The target was the PWI domain of protein C825.05c from Schizosaccharomyces pombe. Its site lay mostly on helices, where hydrophobic side chains sat among charged and polar ones, and extended to the N-terminal loop.

Target sequence: STKFPASYDTKVDMKKVNIEVLKPWIATRLNELIGFEDEVVINFVYGMLEEAVEASKTSDSQNESTLDPRKVQLNLTGFLESNATAFTEELWSLIISASQNQYGIPEKFILE

Starting antibody Fv: VH: QITLKESGPTLVKPTQTLTLTCTVSGFSLTKYYVHWIRQPPGKALEWLGVIFKNGVANYNAAFMSRLTITKDNSKNQVVLTMNNMDPVDTATYYCARALRIGGPFDYWGQGTLVTVSS VL: DIQMTQSPSSLSASVGDRVTITCKASQDILDILAWYQQKPGKAPKLLIYDASKLQTGVPDRFSGSGYGTDFTFTISSLQPEDIATYFCQQYTISSVTFGQGTKLEIK

Structure prediction before any mutation:
Amino acid sequence: STKFPASYDTKVDMKKVNIEVLKPWIATRLNELIGFEDEVVINFVYGMLEEAVEASKTSDSQNESTLDPRKVQLNLTGFLESNATAFTEELWSLIISASQNQYGIPEKFILE
Amino acid sequence: QITLKESGPTLVKPTQTLTLTCTVSGFSLTKYYVHWIRQPPGKALEWLGVIFKNGVANYNAAFMSRLTITKDNSKNQVVLTMNNMDPVDTATYYCARALRIGGPFDYWGQGTLVTVSS
Amino acid sequence: DIQMTQSPSSLSASVGDRVTITCKASQDILDILAWYQQKPGKAPKLLIYDASKLQTGVPDRFSGSGYGTDFTFTISSLQPEDIATYFCQQYTISSVTFGQGTKLEIK
């Protein structure tokens, strides 16, 4: 069975995350990992985030995440192979960070 | 009230290009994913590809050199084009709506049988 | 590609019987698996998604379970209208694949 980073156990309310701020980082990071710009992979990631945010608007439970990083990682393995873990862990870390402040922006992006 | 319907030729000669149109009703192509799937007679379903909400397409690698999927949101149409048809491509072709990226497929068209023969 | 191995390939059972069909994935797909019913000449109908969630309008005699690589589809009490072929499907983004199907007949 697949082992996942411990951070994937953290639950996130996706309503608190400004996914528009994440999109440029996603595109740049995927281009680095793939070696060229792949609109298919980029749009898969954007789509998963958009769906999770929309789903969170109808959820009243803080114990329910509408984005599952395990599924994100699995879905990306066909495109990124061994890089899927690194990308997903980085993205999830940014999402966790964004969810913890009033602007929905990862702290790393604010300090830069 | 949600419907999908495949239309196009039912008989194609080897080497010709197949063009099928999926016409949808009851939902917006800007909000949902539409996939093409085929089923050769007596065999398993084969996924062909998907058109995303923004018009970008992703294809099954086994077919990607011969496939193009496009859409026209204003006409509620998704179009499959498959080049260089061969008798092994004989199948019922379906379009289907996805609940999320990748699936599952909650609404399907009735399908159209395409026969490839001389 | 992720191979989906479905068993049995055919099954004969009586009305009222409990029917079980299995599906194995060649690699971990978590719960990203659906089950479909297909009657001759018709498109597939979605019954179960995310391994265990019942699609709206589907009778609750249909159920699914599993996680990872091993999945089970169950009809708790077979009805005459359940004569069909049943397929599993994994739907990870880059590798949508279907099982070969199980043809279900009534004795």

Numbering runs sequentially along each chain. Binder residues are labelled VH or VL, and all others belong to the target. Nothing was measured at the bench, so every structure and outcome is a computed prediction.

At the start, VH covered the stretch from Glu39 to Glu51, while VL lay mainly along Arg70 to Phe79 and reached Thr2 and Phe4. Each trial was made on the best design so far, called the template.

Trial 1 changed VL Asp31 to Arg in CDR-L1, where the aspartate formed a salt bridge with Lys71. The prediction was a large regression from the template. The variant could not be placed reliably on the target, probably because an attraction to Lys71 had become a repulsion.

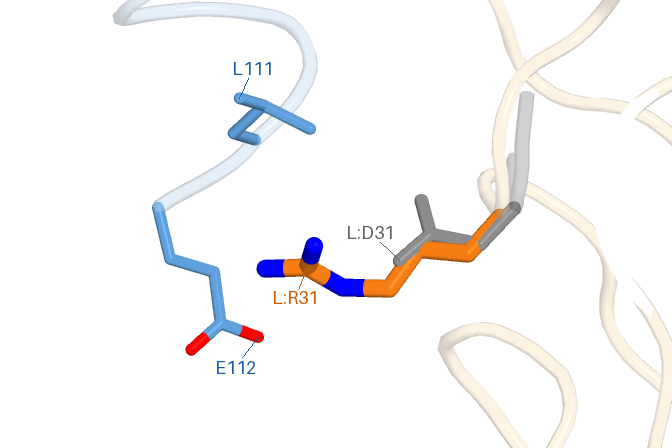
VL Asp31 to Arg, with the old binder laid onto the new pose, the old side chain in gray, the new in orange, and target Leu111 and Glu112 in blue. Each close-up shows one of several predicted models, with close polar atoms joined by dashes; a bond that most other predictions lack is treated as absent in the text.

Trial 2 changed VH Arg100 to Leu and VH Ile101 to Val in CDR-H3, and VL Thr92 to Gly in CDR-L3. The arginine sat near Lys71, the isoleucine touched Phe44, Gly47, Met48 and Glu51, and the threonine touched Leu74. In this binder, the changes left predicted binding about the same. Leucine met Glu51 and glycine made a backbone hydrogen bond with Asn75, but valine reached only Phe44 and Gly47. Gains and losses may have cancelled.

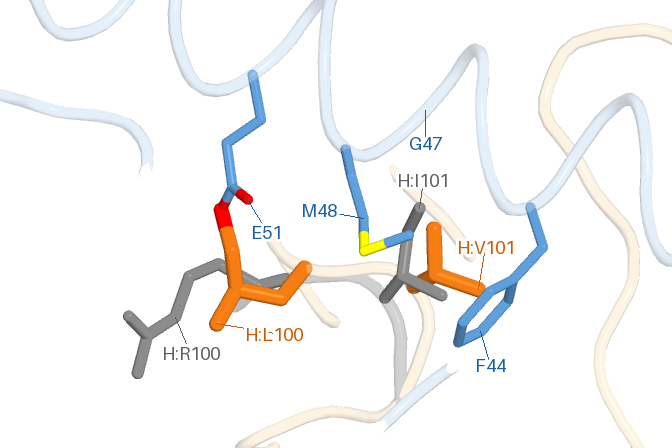
VH Ile101 to Val and VH Arg100 to Leu, with Phe44, Gly47, Met48 and Glu51.

Trial 3 changed VH Asn58 to His, VH Leu99 to Val and VH Arg100 to Leu. The asparagine, in CDR-H2, touched Val40 and Phe44, VH Leu99 had no lasting contact, and the arginine lay near Lys71. The variant showed improved predicted binding and became the template. Histidine rested against Val40 and Phe79, while the new leucine met Glu51 and valine grazed it. Better packing or relief of the repulsion between arginine and lysine could have helped, but no change was isolated.

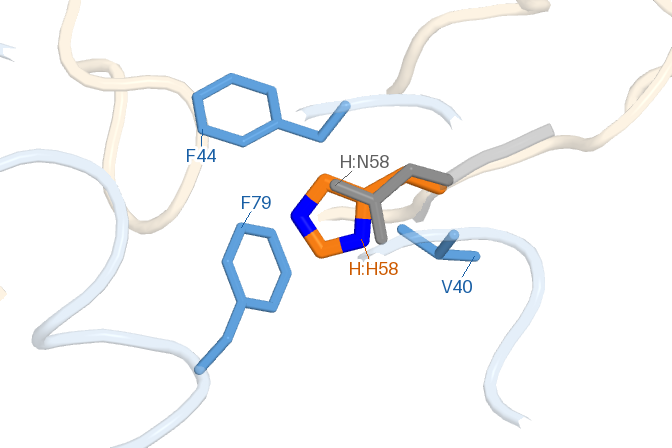
VH Asn58 to His, with Val40, Phe44 and Phe79.

Trial 4 changed VH Leu100, which lay against Glu51, to His, and VL Asp31, the partner of Lys71, to Ile. The pair was likely a setback. Histidine hydrogen-bonded to Glu51, but isoleucine offered Lys71 only packing. As in trial 1, losing the salt bridge was a plausible cause.

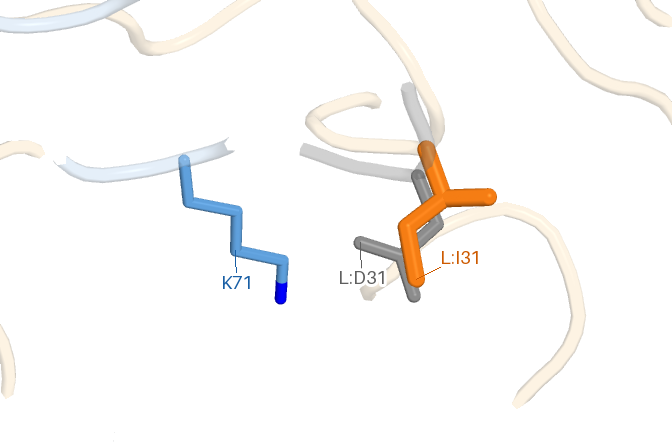
VL Asp31 to Ile, with Lys71.

Trial 5 changed VH His58 to Tyr and VL Ile32 to Val. The histidine touched Val40 and Phe79, and the isoleucine Lys71. Afterward, the binder was predicted to hold on about as tightly as the template. Both new residues kept those partners and valine added Leu74, suggesting that they could do much the same jobs.

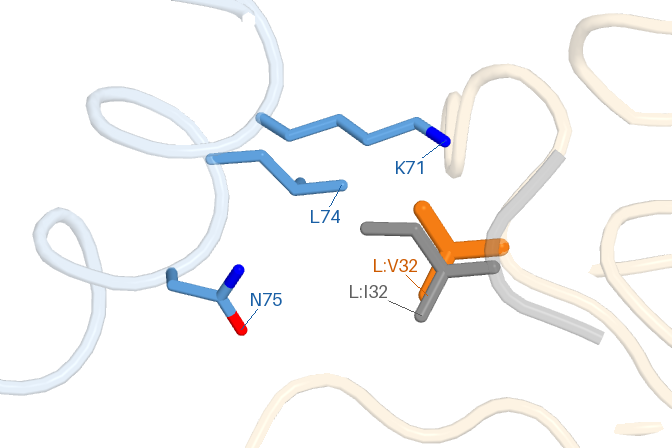
VL Ile32 to Val, with Lys71, Leu74 and Asn75.

Trial 6 changed only VH His58, beside Val40 and Phe79, to Tyr. The computed result was essentially no change from the template. Tyrosine touched the same residues, so either ring seemed to suit this hydrophobic patch.

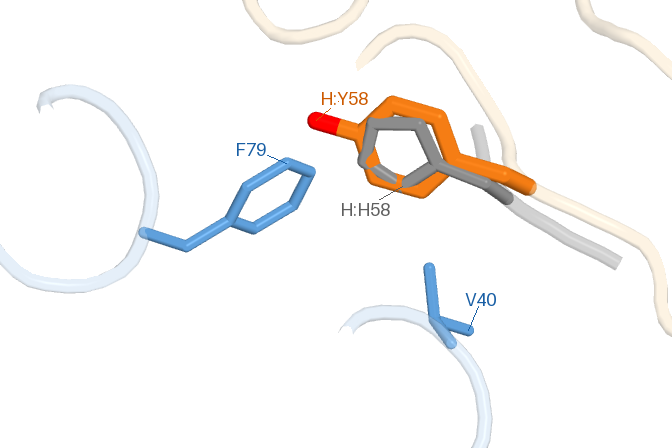
VH His58 to Tyr, with Val40 and Phe79.

Trial 7 changed VH Tyr33 to Phe, VH Val56 to Gly and VH His58 to Tyr. The original tyrosine, in CDR-H1, brushed Gly47 and Glu51, the valine covered Glu39 and Val40, and the histidine met Val40 and Phe79. Together the changes sharply reduced predicted binding. None of the new residues kept a stable contact, and VH Phe52 and VH Asn54 let go of Asn43. Since VH Tyr58 was tolerated alone, suspicion fell on the lost hydroxyl or the flexible glycine.

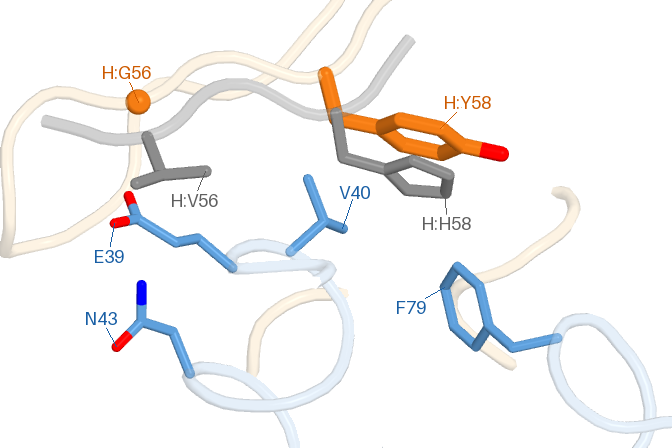
VH Val56 to Gly and VH His58 to Tyr, with Glu39, Val40, Asn43 and Phe79.

Trial 8 changed VH Ile101 to Val. The isoleucine lay on Phe44 and Gly47, and its backbone hydrogen-bonded to Glu51. The variant showed roughly unchanged binding in the model. Valine kept only Phe44, while VH Lys53 gained a salt bridge with Glu51. A smaller branched side chain apparently sufficed.

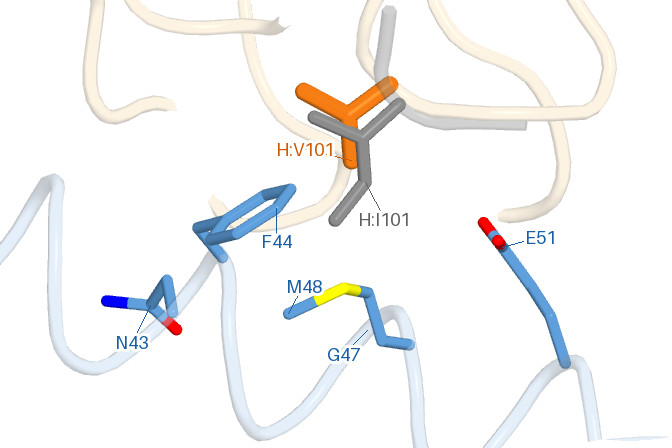
VH Ile101 to Val, with Phe44, Gly47 and Glu51.

Trial 9 changed VH Asn54 to His, VH Val99 to Ile and VL Asp28 to Gln. The asparagine hydrogen-bonded to Asn43 and the aspartate to Thr2, while the valine grazed Glu51. This set was a predicted setback. Histidine leaned on Asn43 and bonded to Glu50, isoleucine still grazed Glu51, and glutamine only skimmed Thr2 and Leu74. Losing either original hydrogen bond may have mattered.

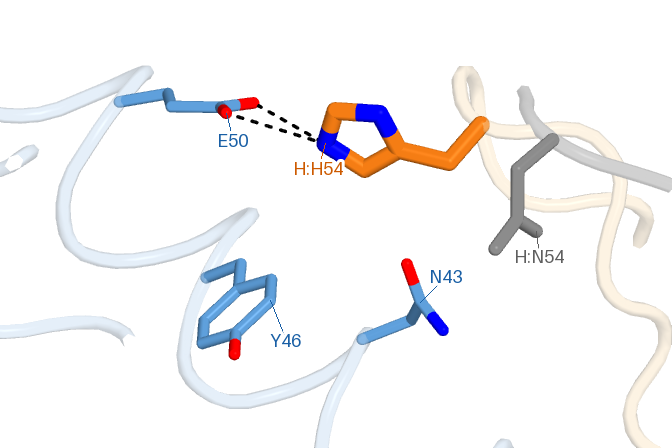
VH Asn54 to His, with Asn43, Tyr46 and Glu50.

Trial 10 changed VL Ile93 to Val. The isoleucine sat against Phe44 and Phe79, with its backbone bonded to Asn75. After the change, the binder was expected to hold on about as tightly as the template. Valine preserved these contacts, so the extra carbon seemed dispensable.

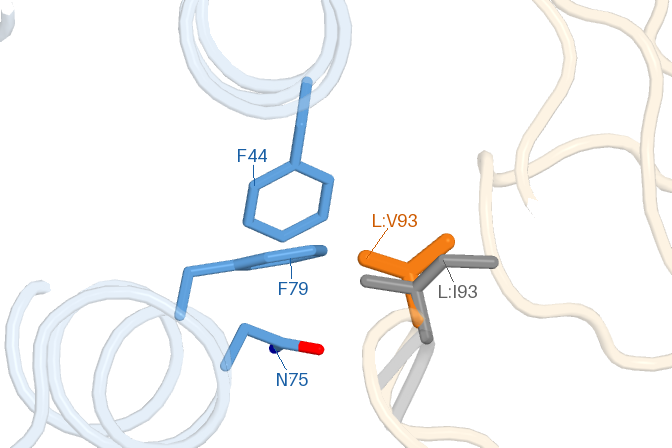
VL Ile93 to Val, with Phe44, Asn75 and Phe79.

Trial 11 changed VH Phe52 to Trp, VH Ile101 to Val and VL Thr92 to Gly. The phenylalanine covered Val40, Asn43 and Phe44, the isoleucine met Phe44, Gly47 and Glu51, and the threonine touched Leu74. The prediction was a large regression, with no dependable binding arrangement. The valine and glycine had been tolerated in trial 2, which suggested, without proving, that tryptophan was too bulky.

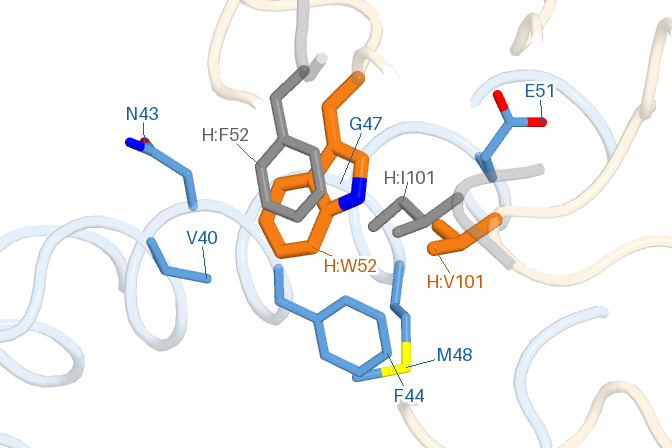
VH Phe52 to Trp and VH Ile101 to Val, with Val40, Asn43, Phe44 and Glu51.

Trial 12 changed VL Asp28, which hydrogen-bonded to Thr2, to Asn. In this binder, the change reduced predicted binding. Asparagine kept the bond, though contacts elsewhere slipped, including that of VL Leu30 with Phe4. Because the two side chains are so similar in shape, the negative charge itself probably mattered.

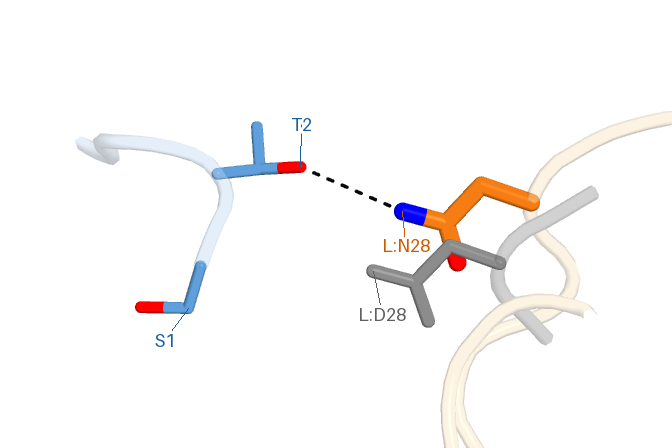
VL Asp28 to Asn, with Ser1 and Thr2.

Trial 13 changed VH Gly102, which had no lasting contact, to Val, and VL Ile32, which touched Lys71, to Glu. The variant showed greatly improved predicted binding and became the template. Valine reached Phe44 and Asn75, and its neighbor VH Ile101 again packed against Met48 and Glu51. Glutamate stayed against Lys71 and hydrogen-bonded to Asn75. Valine may have filled a gap and steadied CDR-H3, while the acid suited its polar surroundings, but this trial could not separate the two.

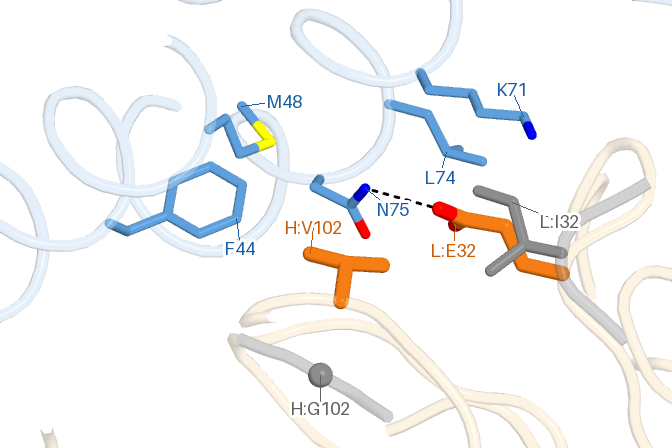
VL Ile32 to Glu and VH Gly102 to Val, with Phe44, Met48, Lys71 and Asn75.

Trial 14 changed VH Gly103, a CDR-H3 residue without a stable target contact, to Ser. This was likely a slight improvement, and it was carried forward. Serine also stayed off the target, but VH Lys53 gained a salt bridge with Glu51 and VL Ile93 regained its backbone bond to Asn75. Any benefit was presumably indirect, perhaps from a less flexible loop.

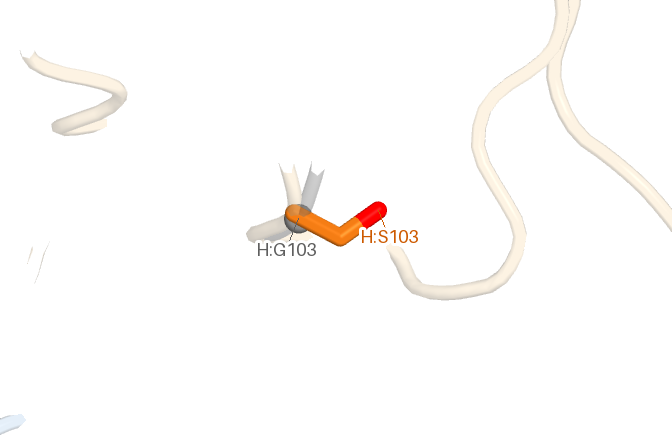
VH Gly103 to Ser, with no target residue near enough to be drawn.

Trial 15 changed VH His58 to Tyr, VL Asp28 to Leu and VL Leu30 to Tyr. The histidine touched Val40 and Phe79, the aspartate bonded to Thr2, and VL Leu30 nestled among Phe4, Arg70, Lys71 and Leu74. The modelled binder then held on more loosely than the template. VH Tyr58 kept the histidine's partners, but the new VL residues lost Thr2 and Phe4, suggesting a poorer fit to the N-terminal loop.

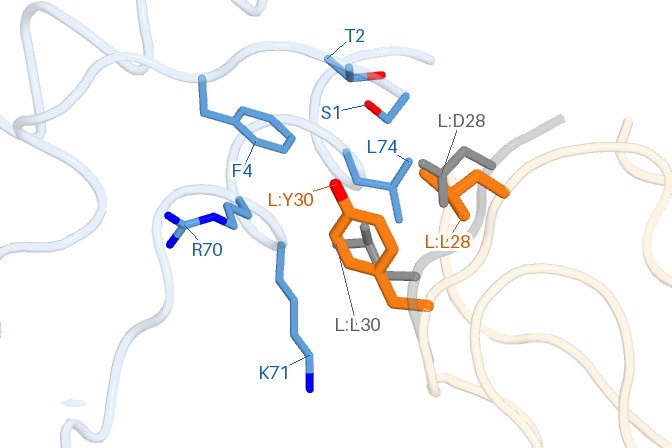
VL Leu30 to Tyr and VL Asp28 to Leu, with Thr2, Phe4, Arg70, Lys71 and Leu74.

Trial 16 changed VH Ile101 to Val and VL Glu32 back to Ile. The former touched Phe44, Gly47, Met48 and Glu51, and the latter Lys71 and Asn75. The prediction was no real change from the template. Valine kept the same partners, while isoleucine retained Lys71 but could not bond to Asn75. By inference, VH Val102 had supplied more of the gain in trial 13.

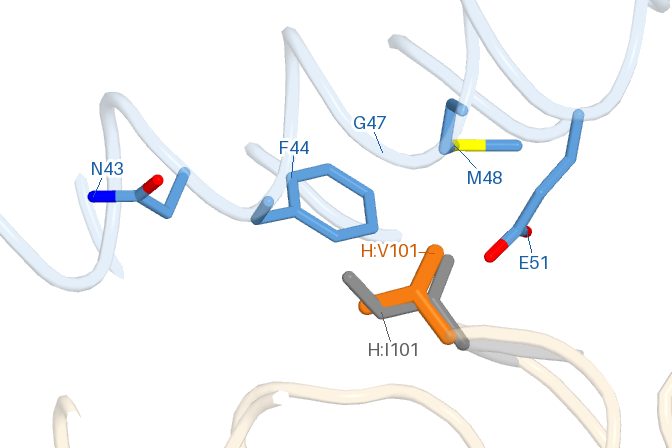
VH Ile101 to Val, with Phe44, Gly47, Met48 and Glu51.

Trial 17 changed VL Asp28 to His, VL Tyr91 to Gln and VL Ser94 to Tyr. The aspartate bonded to Thr2, VL Tyr91 brushed Asn75, and the serine lay on Gly78 and Phe79. Together these changes reduced computed binding. The new tyrosine added a hydrogen bond to the Gly78 backbone, but glutamine made no lasting contact and histidine only skimmed Thr2 and Leu74. Losing the aspartate was again a plausible contributor.

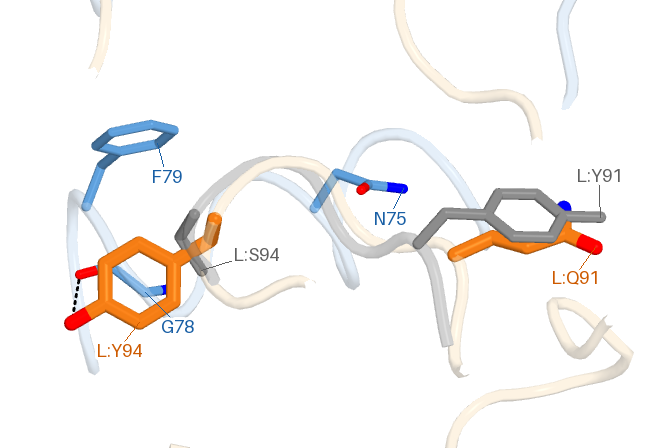
VL Ser94 to Tyr and VL Tyr91 to Gln, with Asn75, Gly78 and Phe79.

Trial 18 changed VL Ile29, which just reached Leu74, to Phe. The variant showed about the same predicted binding. The ring made fuller contact with Leu74, perhaps offset by packing lost elsewhere at Asn43 and Asn75.

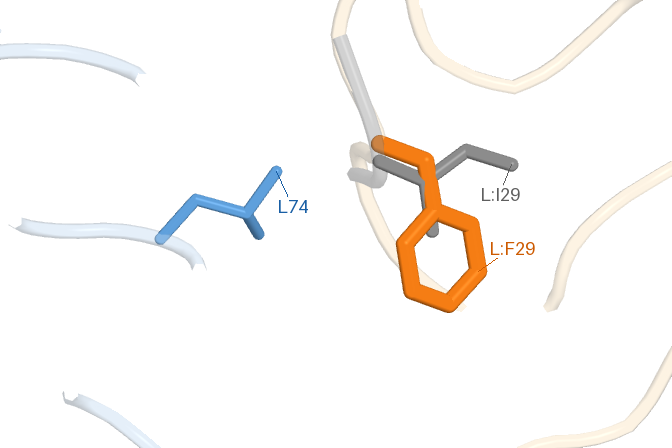
VL Ile29 to Phe, with Leu74.

Trial 19 changed VH Leu100 to Gly, VH Ile101 to Trp and VL Leu33 to Val. VH Leu100 touched Glu51, the isoleucine spanned Phe44, Gly47, Met48 and Glu51, and VL Leu33 had no stable contact. The combination was likely a large setback. Tryptophan added Asn43 and hydrogen bonds to Gly47 and Glu51, glycine scarcely reached Glu51, and valine stayed off the target. Meanwhile VH Phe52 lost Val40 and Asn43, so crowding or a looser loop may have outweighed the new contacts.

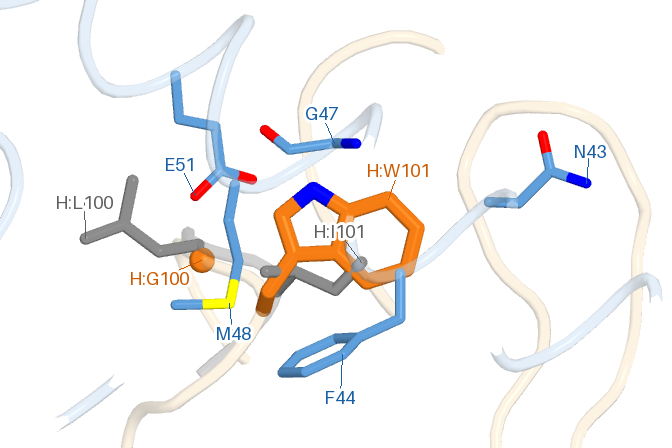
VH Ile101 to Trp and VH Leu100 to Gly, with Asn43, Phe44, Gly47, Met48 and Glu51.

The best design overall came from trial 14 and was predicted to bind far better than the start, with a confidently modelled interface. It carried VH Asn58 to His, VH Leu99 to Val, VH Arg100 to Leu, VH Gly102 to Val, VH Gly103 to Ser and VL Ile32 to Glu.

Final sequence: VH: QITLKESGPTLVKPTQTLTLTCTVSGFSLTKYYVHWIRQPPGKALEWLGVIFKNGVAHYNAAFMSRLTITKDNSKNQVVLTMNNMDPVDTATYYCARAVLIVSPFDYWGQGTLVTVSS VL: DIQMTQSPSSLSASVGDRVTITCKASQDILDELAWYQQKPGKAPKLLIYDASKLQTGVPDRFSGSGYGTDFTFTISSLQPEDIATYFCQQYTISSVTFGQGTKLEIK

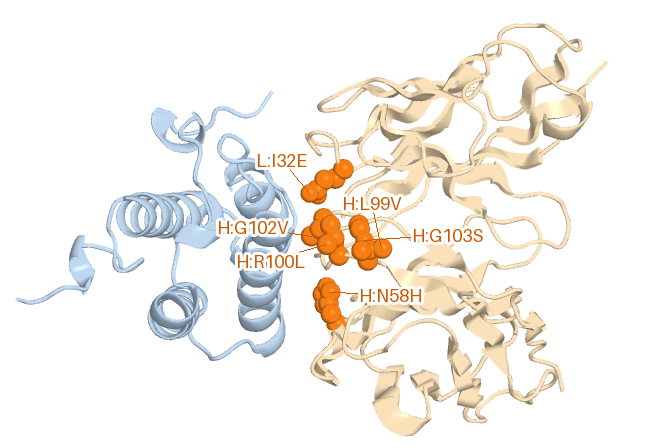
The final complex, with the target in pale blue, the binder in pale orange and side chains that differ from the start as orange spheres.

The predictions favored moderately sized hydrophobic side chains over Val40, Phe44, Met48 and Phe79, supplied by VH Phe52, VH Val56, VH Ile101, VH Val102 and VL Ile93. Valine served about as well as isoleucine at VH 101 and VL 93, and tyrosine as well as histidine at VH 58. Serine at VH 103 helped slightly from outside the interface.

Around that center, they favored aspartate at VL 31 facing Lys71 and at VL 28 beside Thr2, with VL Leu30 packed between them, while VL 32 accepted either glutamate or a branched hydrophobic residue. The best design also paired VH Asn54 with Asn43 and surrounded Glu51 with VH Tyr33, VH Lys53 and VH Leu100. The clearest things to avoid were a positive charge at VL 31 and the loss of the acid at VL 28. Tryptophan at VH 52 or VH 101 and glycine at VH 56 or VH 100 also looked unfavorable, though each was tried only alongside other changes.